# Mutational analysis of an antibody Fv against a HicB family antitoxin

The binder, an antibody Fv, covered a largely acidic surface of helix, strands and loops, with a small hydrophobic patch, on a type II toxin-antitoxin system HicB family antitoxin from Dyadobacter. All structures and binding effects were computed rather than measured.

Target: MKKPKIVLEVIKEEDGFSAIADIDDKFIGTQGDNMDELKQNILEVVNLTFSEDGFTYSIDEIELRLPIEKPETLLH

Starting design: VH: QVQLVQSGAEVKKPGASVKVSCKASGYTFTNSYMHWVRQAPGQGLEWMGRINANTGTTKYAPRLQDRVTMTRDTSTSTVYMELSSLRSEDTAVYYCARSNHSKHASMDYWGQGTTVTVSS VL: DVVMTQSPLSLPVTLGQPASISCKSSQSLQLTKLISMLNWFQQRPGQSPRRLIYEASKRDSGVPDRFSGSGSGTDFTLKISRVEAEDVGVYYCMQGRHMRPTFGQGTRLEIK

This is the structural model for those sequences.
Amino acid sequence: MKKPKIVLEVIKEEDGFSAIADIDDKFIGTQGDNMDELKQNILEVVNLTFSEDGFTYSIDEIELRLPIEKPETLLH
Amino acid sequence: QVQLVQSGAEVKKPGASVKVSCKASGYTFTNSYMHWVRQAPGQGLEWMGRINANTGTTKYAPRLQDRVTMTRDTSTSTVYMELSSLRSEDTAVYYCARSNHSKHASMDYWGQGTTVTVSS
Amino acid sequence: DVVMTQSPLSLPVTLGQPASISCKSSQSLQLTKLISMLNWFQQRPGQSPRRLIYEASKRDSGVPDRFSGSGSGTDFTLKISRVEAEDVGVYYCMQGRHMRPTFGQGTRLEIK
Repeated sequence: MKKPKIVLEVIKEEDGFSAIADIDDKFIGTQGDNMDELKQNILEVVNLTFSEDGFTYSIDEIELRLPIEKPETLLH
Repeated sequence: QVQLVQSGAEVKKPGASVKVSCKASGYTFTNSYMHWVRQAPGQGLEWMGRINANTGTTKYAPRLQDRVTMTRDTSTSTVYMELSSLRSEDTAVYYCARSNHSKHASMDYWGQGTTVTVSS
Repeated sequence: DVVMTQSPLSLPVTLGQPASISCKSSQSLQLTKLISMLNWFQQRPGQSPRRLIYEASKRDSGVPDRFSGSGSGTDFTLKISRVEAEDVGVYYCMQGRHMRPTFGQGTRLEIK
């Protein structure tokens, strides 16, 4: 089995984030209250999902498709 | 054999605090969230909050945010829920329930429940 | 928060007959086009809740095949094809799609 490229779609929630992907017929879905927690959960879930296939990932090997950033308001 | 074993029943007076424990076994403790859900007599289920067993970060129901504190001890695979400034309406059975990090909240395993009675 | 509405709240059923419980959410529970984050729980008298169904339609291990879940988006159904005496209890739906999980009010199933 070839080591999969990991790309997750990040979804902005009202009070946090979700991340999802469907990779090699394996669904990955997790969440976090902020980006730091989300990244920690992503790393854990990805490694749990693919460790039985003999793969280990670092956070640098996982690509996040982030939501579009909104411009800061000019009314300060 | 996932198992969640909670501490025993408590009787408290209004204004006191209660701390309920939930000891996990049969899985990797740090790979999960632990939720707390309570059930007043004859009533439905109310989500109180959850803790990430790995990081210790918490999210609480807005109604309880000022009174609830959740902590965990990874060395004993135990989570704790503390509710302060107790009122008679806090009389309920308190459950811990696990959710795997790999999916959104699903609460696949539940503790046996801890009865907390708040009376004058 | 997402409001979960169950109907009926009380469900008397003749032994051996089918039962059906509706759960409707105030917001979509779709995580993907194929996955709804809706769970069903059974609480027998005096016991902790037990998960029966996850992802709207997937049965947990050890749950009899007379239990089935269906639906997507905001409208979900739990069915029991032939009610047995051990099915007495309260059934709850719960959404896990959004950051704060929420439960339906519960449906009390009784043998009449």

Numbering is sequential along each chain. Binder residues carry the prefix VH or VL, and unprefixed residues belong to the target. Each variant was compared with the baseline, the best design up to that point.

## The hydrophobic patch and the helix

VL T32F, in CDR-L1, left predicted binding about the same and was not retained. Threonine had rested against F27, while phenylalanine also reached I20 and D22, and VL K33 gained a salt bridge to D22. The broader contact brought no evident advantage.

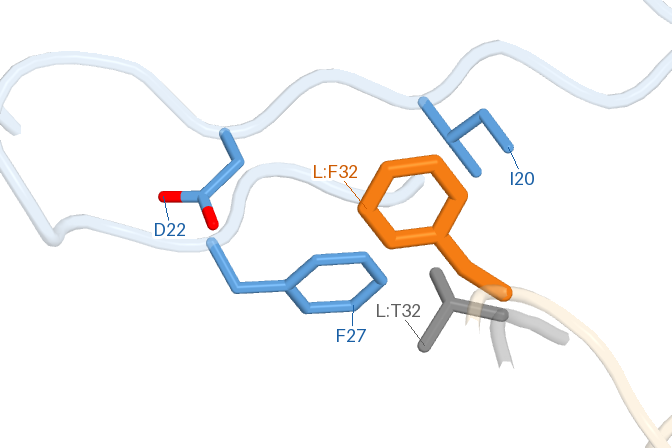
VL T32F beside I20, D22 and F27, with the old side chain in gray, the new one in orange and target residues in blue. Here and below, any dashes link polar atoms that lie close in one sampled model; the text follows the consensus of the predictions, so the two can differ.

The predicted effect of VH H101L, in CDR-H3, was also neutral, and histidine stayed. Leucine kept the backbone hydrogen bond to T30 and contact with N41, but exchanged a hydrogen bond to E44 for packing against E44 and V45. Elsewhere, VH Y33 lost its bond to E37, while VH T30 gained one to E44, possibly compensating.

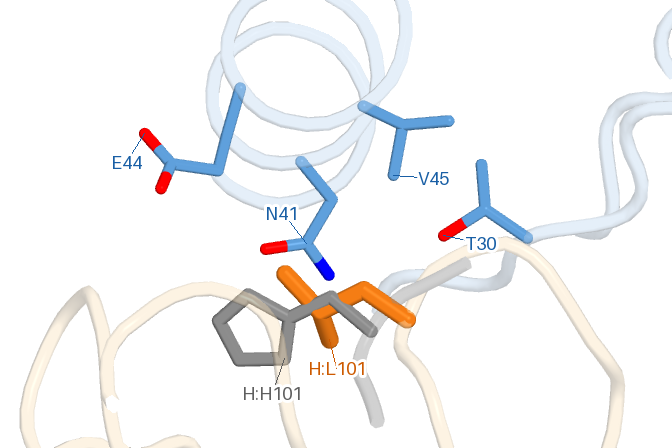
VH H101L with T30, N41, E44 and V45.

## CDR-L3 at E13 and D15

VL M99S gave a poorer predicted binder. Methionine had lain across E13, D15, G16 and D33, a span that serine is probably too short to cover. The variant could not be placed reliably, so its contacts were unknown.

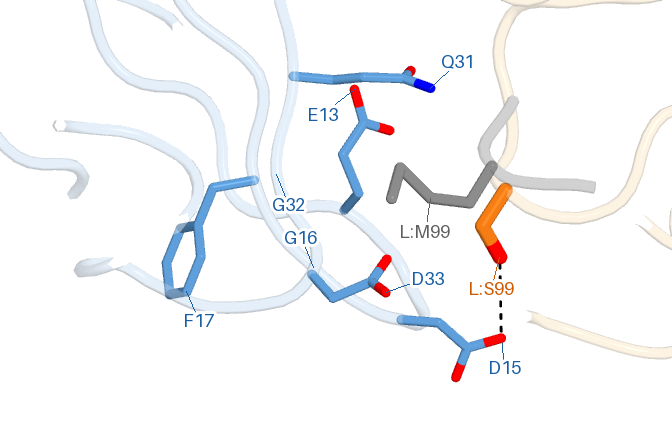
VL M99S near E13, D15, G16 and D33.

VL R97K had a negative predicted effect. Arginine had formed a salt bridge with E13, and no dependable structure emerged for lysine. Since the charge was conserved, the reach or hydrogen-bonding geometry of the guanidinium group may have mattered.

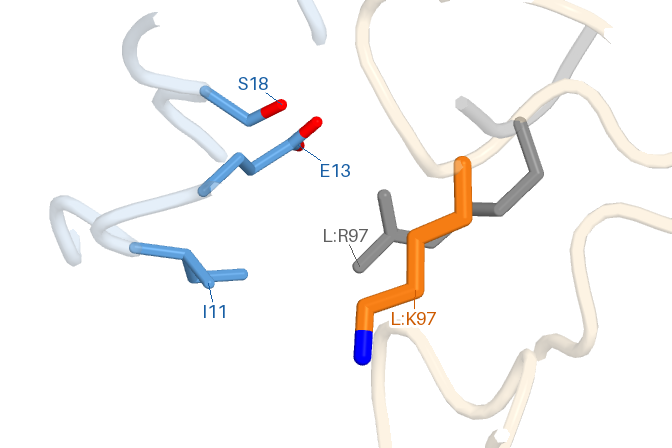
VL R97K with I11, E13 and S18.

## The VH loops across the helix and strands

VH T57N, in CDR-H2, produced a far better predicted binder and became the baseline. Threonine had hydrogen-bonded to the helix residue E37, whereas asparagine packed against it. The slightly longer amide may have fitted this polar surface better, but the contacts did not explain so large a gain.

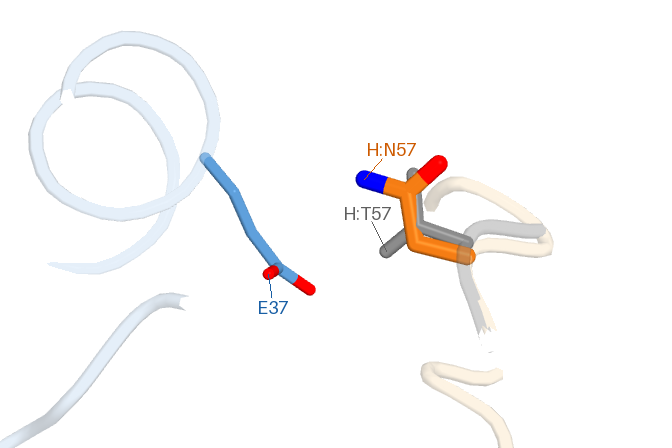
VH T57N beside E37.

For VH S102G + K103L, in CDR-H3, the predicted effect was positive, and both mutations were carried forward. Serine had packed against V45, while glycine only grazed G29, T30 and V45. Leucine preserved lysine's backbone hydrogen bond with G29 and added packing along G29, T30 and Q31, and VH T55 gained a hydrogen bond to E37. Better coverage of the strand was a plausible cause, although neither mutation was tested alone.

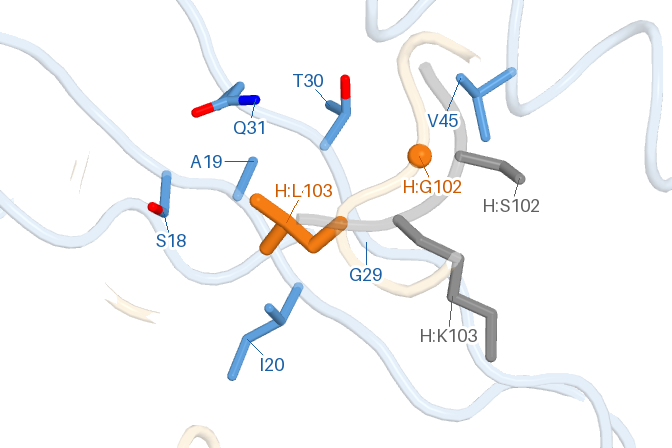
VH S102G + K103L with G29, T30, Q31 and V45.

VH T55S + H101F was a poorer predicted binder than this new baseline. Serine lost threonine's hydrogen bond to E37, although VH Y33 gained one. Phenylalanine kept the backbone bond to T30 and packing on N41 and E44, but lacked histidine's hydrogen bonds to those helix residues. Either mutation could have contributed.

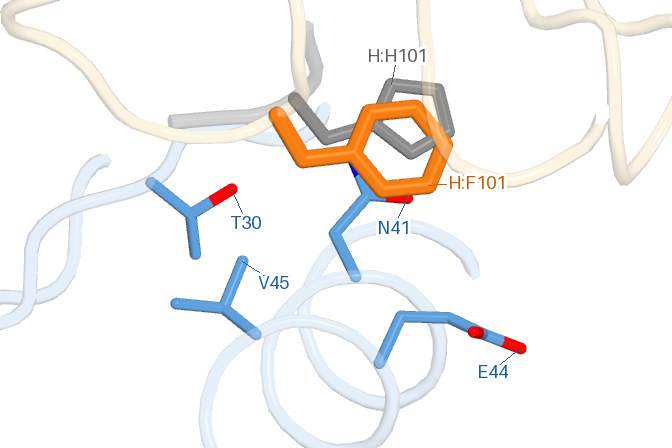
VH H101F with T30, N41, E44 and V45.

Combining VH N31G + G102S had a negative predicted effect. In CDR-H1, glycine replaced asparagine's packing on E44 with a backbone hydrogen bond, while the restored CDR-H3 serine again met V45. VH N52 gained a bond to N41, but packing was lost between VH H101 and E44 and between VL T32 and F27. The cost could not be assigned to one mutation.

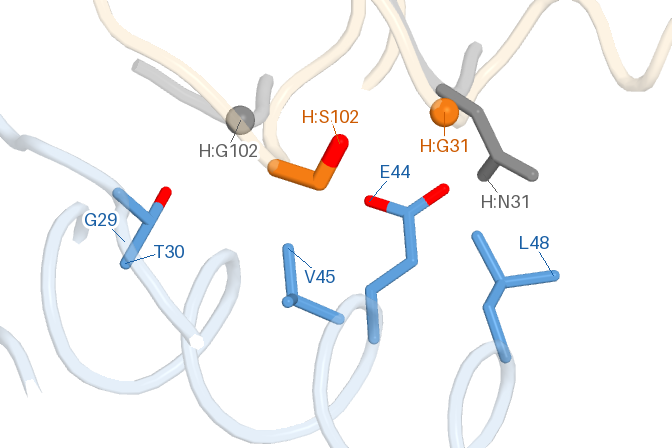
VH N31G + G102S near G29, T30, E44, V45 and L48.

VH R50G, in CDR-H2, made a far poorer predicted binder. Arginine had formed a salt bridge with the loop residue D33, and the variant's binding mode was uncertain. Glycine offers neither charge nor bulk, which probably left this acidic site less well matched.

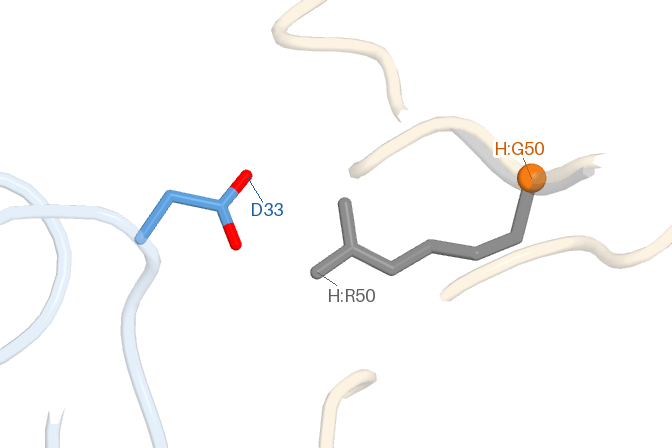
VH R50G near D33, with the variant superimposed on the baseline pose.

On its own, VH H101F had a strongly negative predicted effect. Phenylalanine packed against N41, E44 and V45 without histidine's side-chain hydrogen bonds, and contacts from VH Y33 to Q31 and VH T55 to E37 disappeared. Because nonpolar leucine had been tolerated in the starting design, the bulky ring may have mattered more than the lost polarity. Why the penalty was milder alongside VH T55S was unclear.

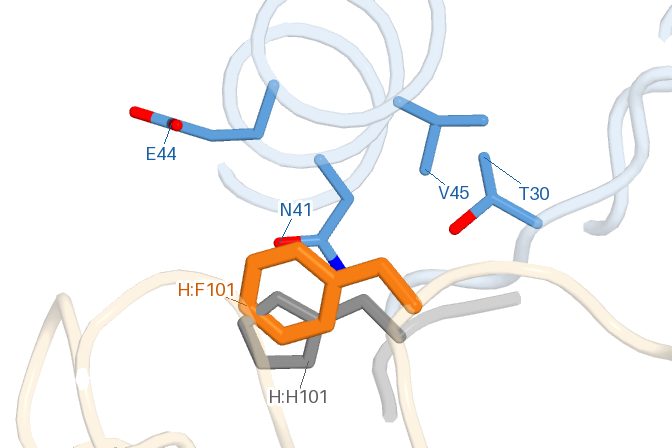
VH H101F beside T30, N41, E44 and V45.

## The acidic loops and the surroundings of E37

With VL M99T, the Fv was a poorer predicted binder. Methionine contacted E13 and D15 in the baseline, whereas threonine reached only D15. New hydrogen bonds from VH Y33 and VH N57 to E37 did not offset the change. As with serine, the result suggested a need for side-chain length.

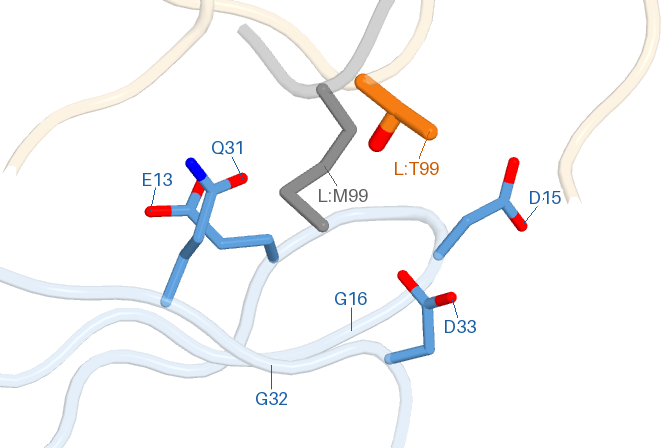
VL M99T near E13, D15, G16 and D33.

The predicted effect of VH N57R was strongly negative. Asparagine had sat against E37, but arginine only brushed N34 and E37 and formed no salt bridge. VH T55 lost its bond to E37, and VH Y33 traded packing on Q31 for a bond to E37. Fit appeared to count for more here than complementary charge.

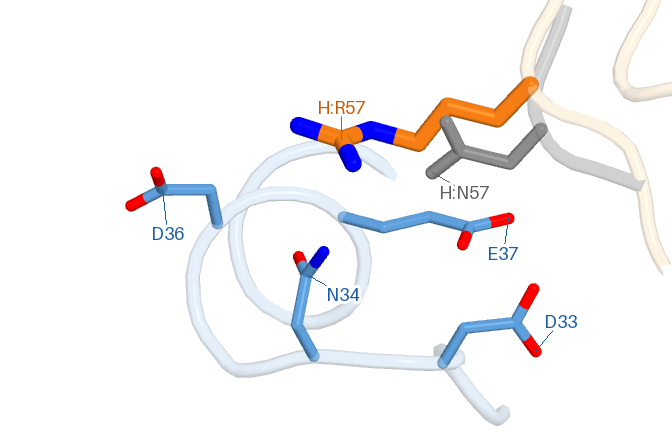
VH N57R with D33, N34, D36 and E37.

VH Y33Q, in CDR-H1, yielded a much poorer predicted binder. Tyrosine had packed against Q31 and hydrogen-bonded to N41, linking strand and helix. The variant's geometry was unresolved, but flexible glutamine probably could not replace a rigid ring with a polar tip.

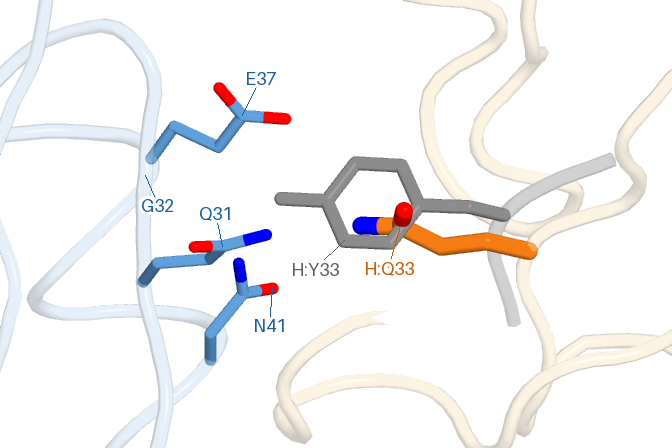
VH Y33Q with Q31, G32, E37 and N41.

VH N54D + VL R97S had a large negative predicted effect. Asparagine had hydrogen-bonded to Q40, whereas aspartate put a negative charge near E44. Serine gave up arginine's salt bridge and scarcely reached E13 or Q31. Polar contacts to E37 also shifted from VH N52 and VH T55 to VH Y33, VH R50 and VH N57. Repulsion and the lost ion pair were both plausible causes.

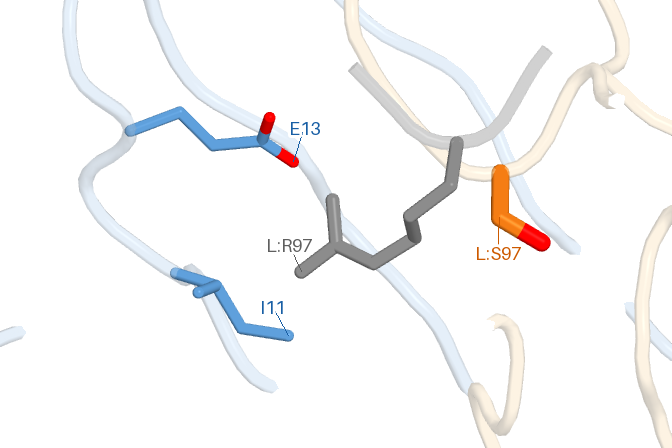
VL R97S beside I11 and E13.

VH K59R + VL R97F was a far poorer predicted binder. The CDR-H2 lysine had formed salt bridges with D15 and D33 and a hydrogen bond to the D15 backbone, and the VL arginine had paired with E13. No trustworthy pose was obtained. Phenylalanine cannot form a salt bridge, but the separate effect of VH K59R remained unknown.

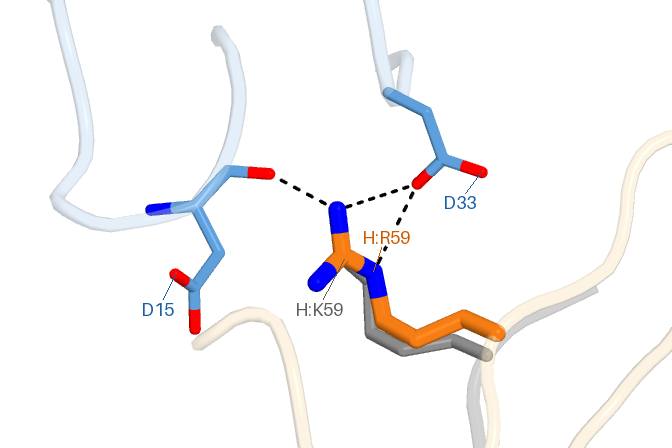
VH K59R with D15 and D33.

For VH N52V, in CDR-H2, the predicted effect was strongly negative. Asparagine had both packed against E37 and hydrogen-bonded to it. The variant could not be positioned with confidence, but valine's branched, nonpolar side chain is probably ill suited to that carboxylate.

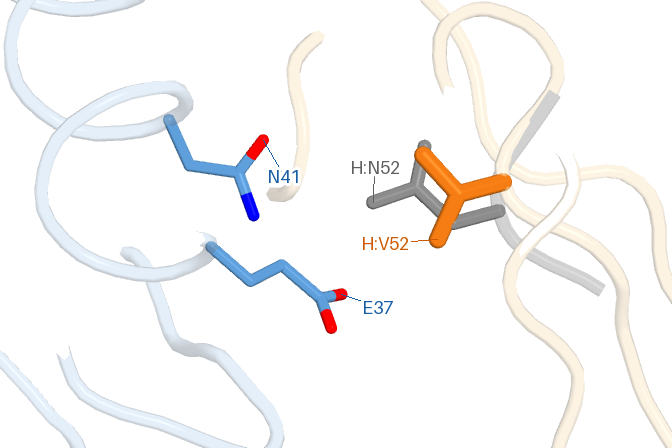
VH N52V near E37 and N41.

VH R50Y + VL R97D gave a much poorer predicted binder. The arginines had paired with D33 and E13, respectively, and the modelled complex was too uncertain to assign new contacts. Tyrosine removed a positive charge and aspartate may have repelled E13, in line with the earlier losses at each position.

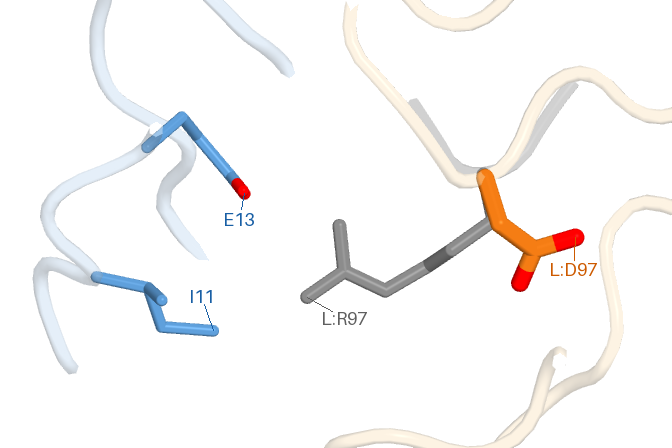
VL R97D near I11 and E13, with the variant superimposed on the baseline pose.

VH T55K had a positive predicted effect and was retained. Threonine's hydrogen bond to E37 gave way to lysine packing along E37 and Q40. VH Y33 gained a hydrogen bond to E37, and VH N57 gained bonds to D33 and E37. Lysine formed no salt bridge, so the benefit may have come from packing, the neighboring bonds or general attraction to the acidic helix.

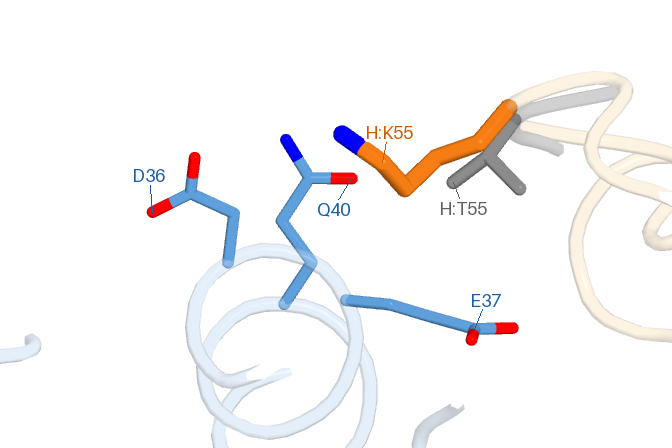
VH T55K with D36, E37 and Q40.

## The interface as a whole

The best design carried VH T55K + T57N + S102G + K103L. It was a far better predicted binder than the start, and its interface was modelled with confidence.

Final design: VH: QVQLVQSGAEVKKPGASVKVSCKASGYTFTNSYMHWVRQAPGQGLEWMGRINANKGNTKYAPRLQDRVTMTRDTSTSTVYMELSSLRSEDTAVYYCARSNHGLHASMDYWGQGTTVTVSS VL: DVVMTQSPLSLPVTLGQPASISCKSSQSLQLTKLISMLNWFQQRPGQSPRRLIYEASKRDSGVPDRFSGSGSGTDFTLKISRVEAEDVGVYYCMQGRHMRPTFGQGTRLEIK

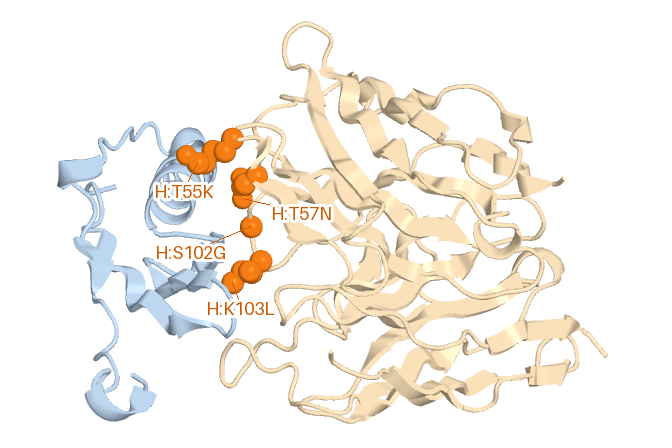
The final complex, with the target in pale blue, the binder in pale orange and side chains that differ from the start as orange spheres.

The predictions favored well-placed positive charges against the acidic surface, particularly arginine at VH 50 for D33 and at VL 97 for E13. VH K59 and VL R100 added salt bridges to D15, though neither was varied alone. Around the helix, they favored tyrosine at VH 33, asparagine at VH 52 and VH 57, lysine at VH 55 and histidine at VH 101, where leucine was tolerated in the starting design. Glycine at VH 102 with leucine at VH 103 suited the strand from G29 to Q31, and the long methionine at VL 99 suited the D15 loop. VL L31, VL T32 and VL I35 covered F27, with no benefit from an aromatic ring at VL 32.

The predictions disfavored replacing the arginines at VH 50 and VL 97, shortening VL 99, removing the ring at VH 33, and placing valine at VH 52, arginine at VH 57 or phenylalanine at VH 101. Acidic side chains near E13 or E44 also appeared unfavorable, although that evidence came only from combined mutations.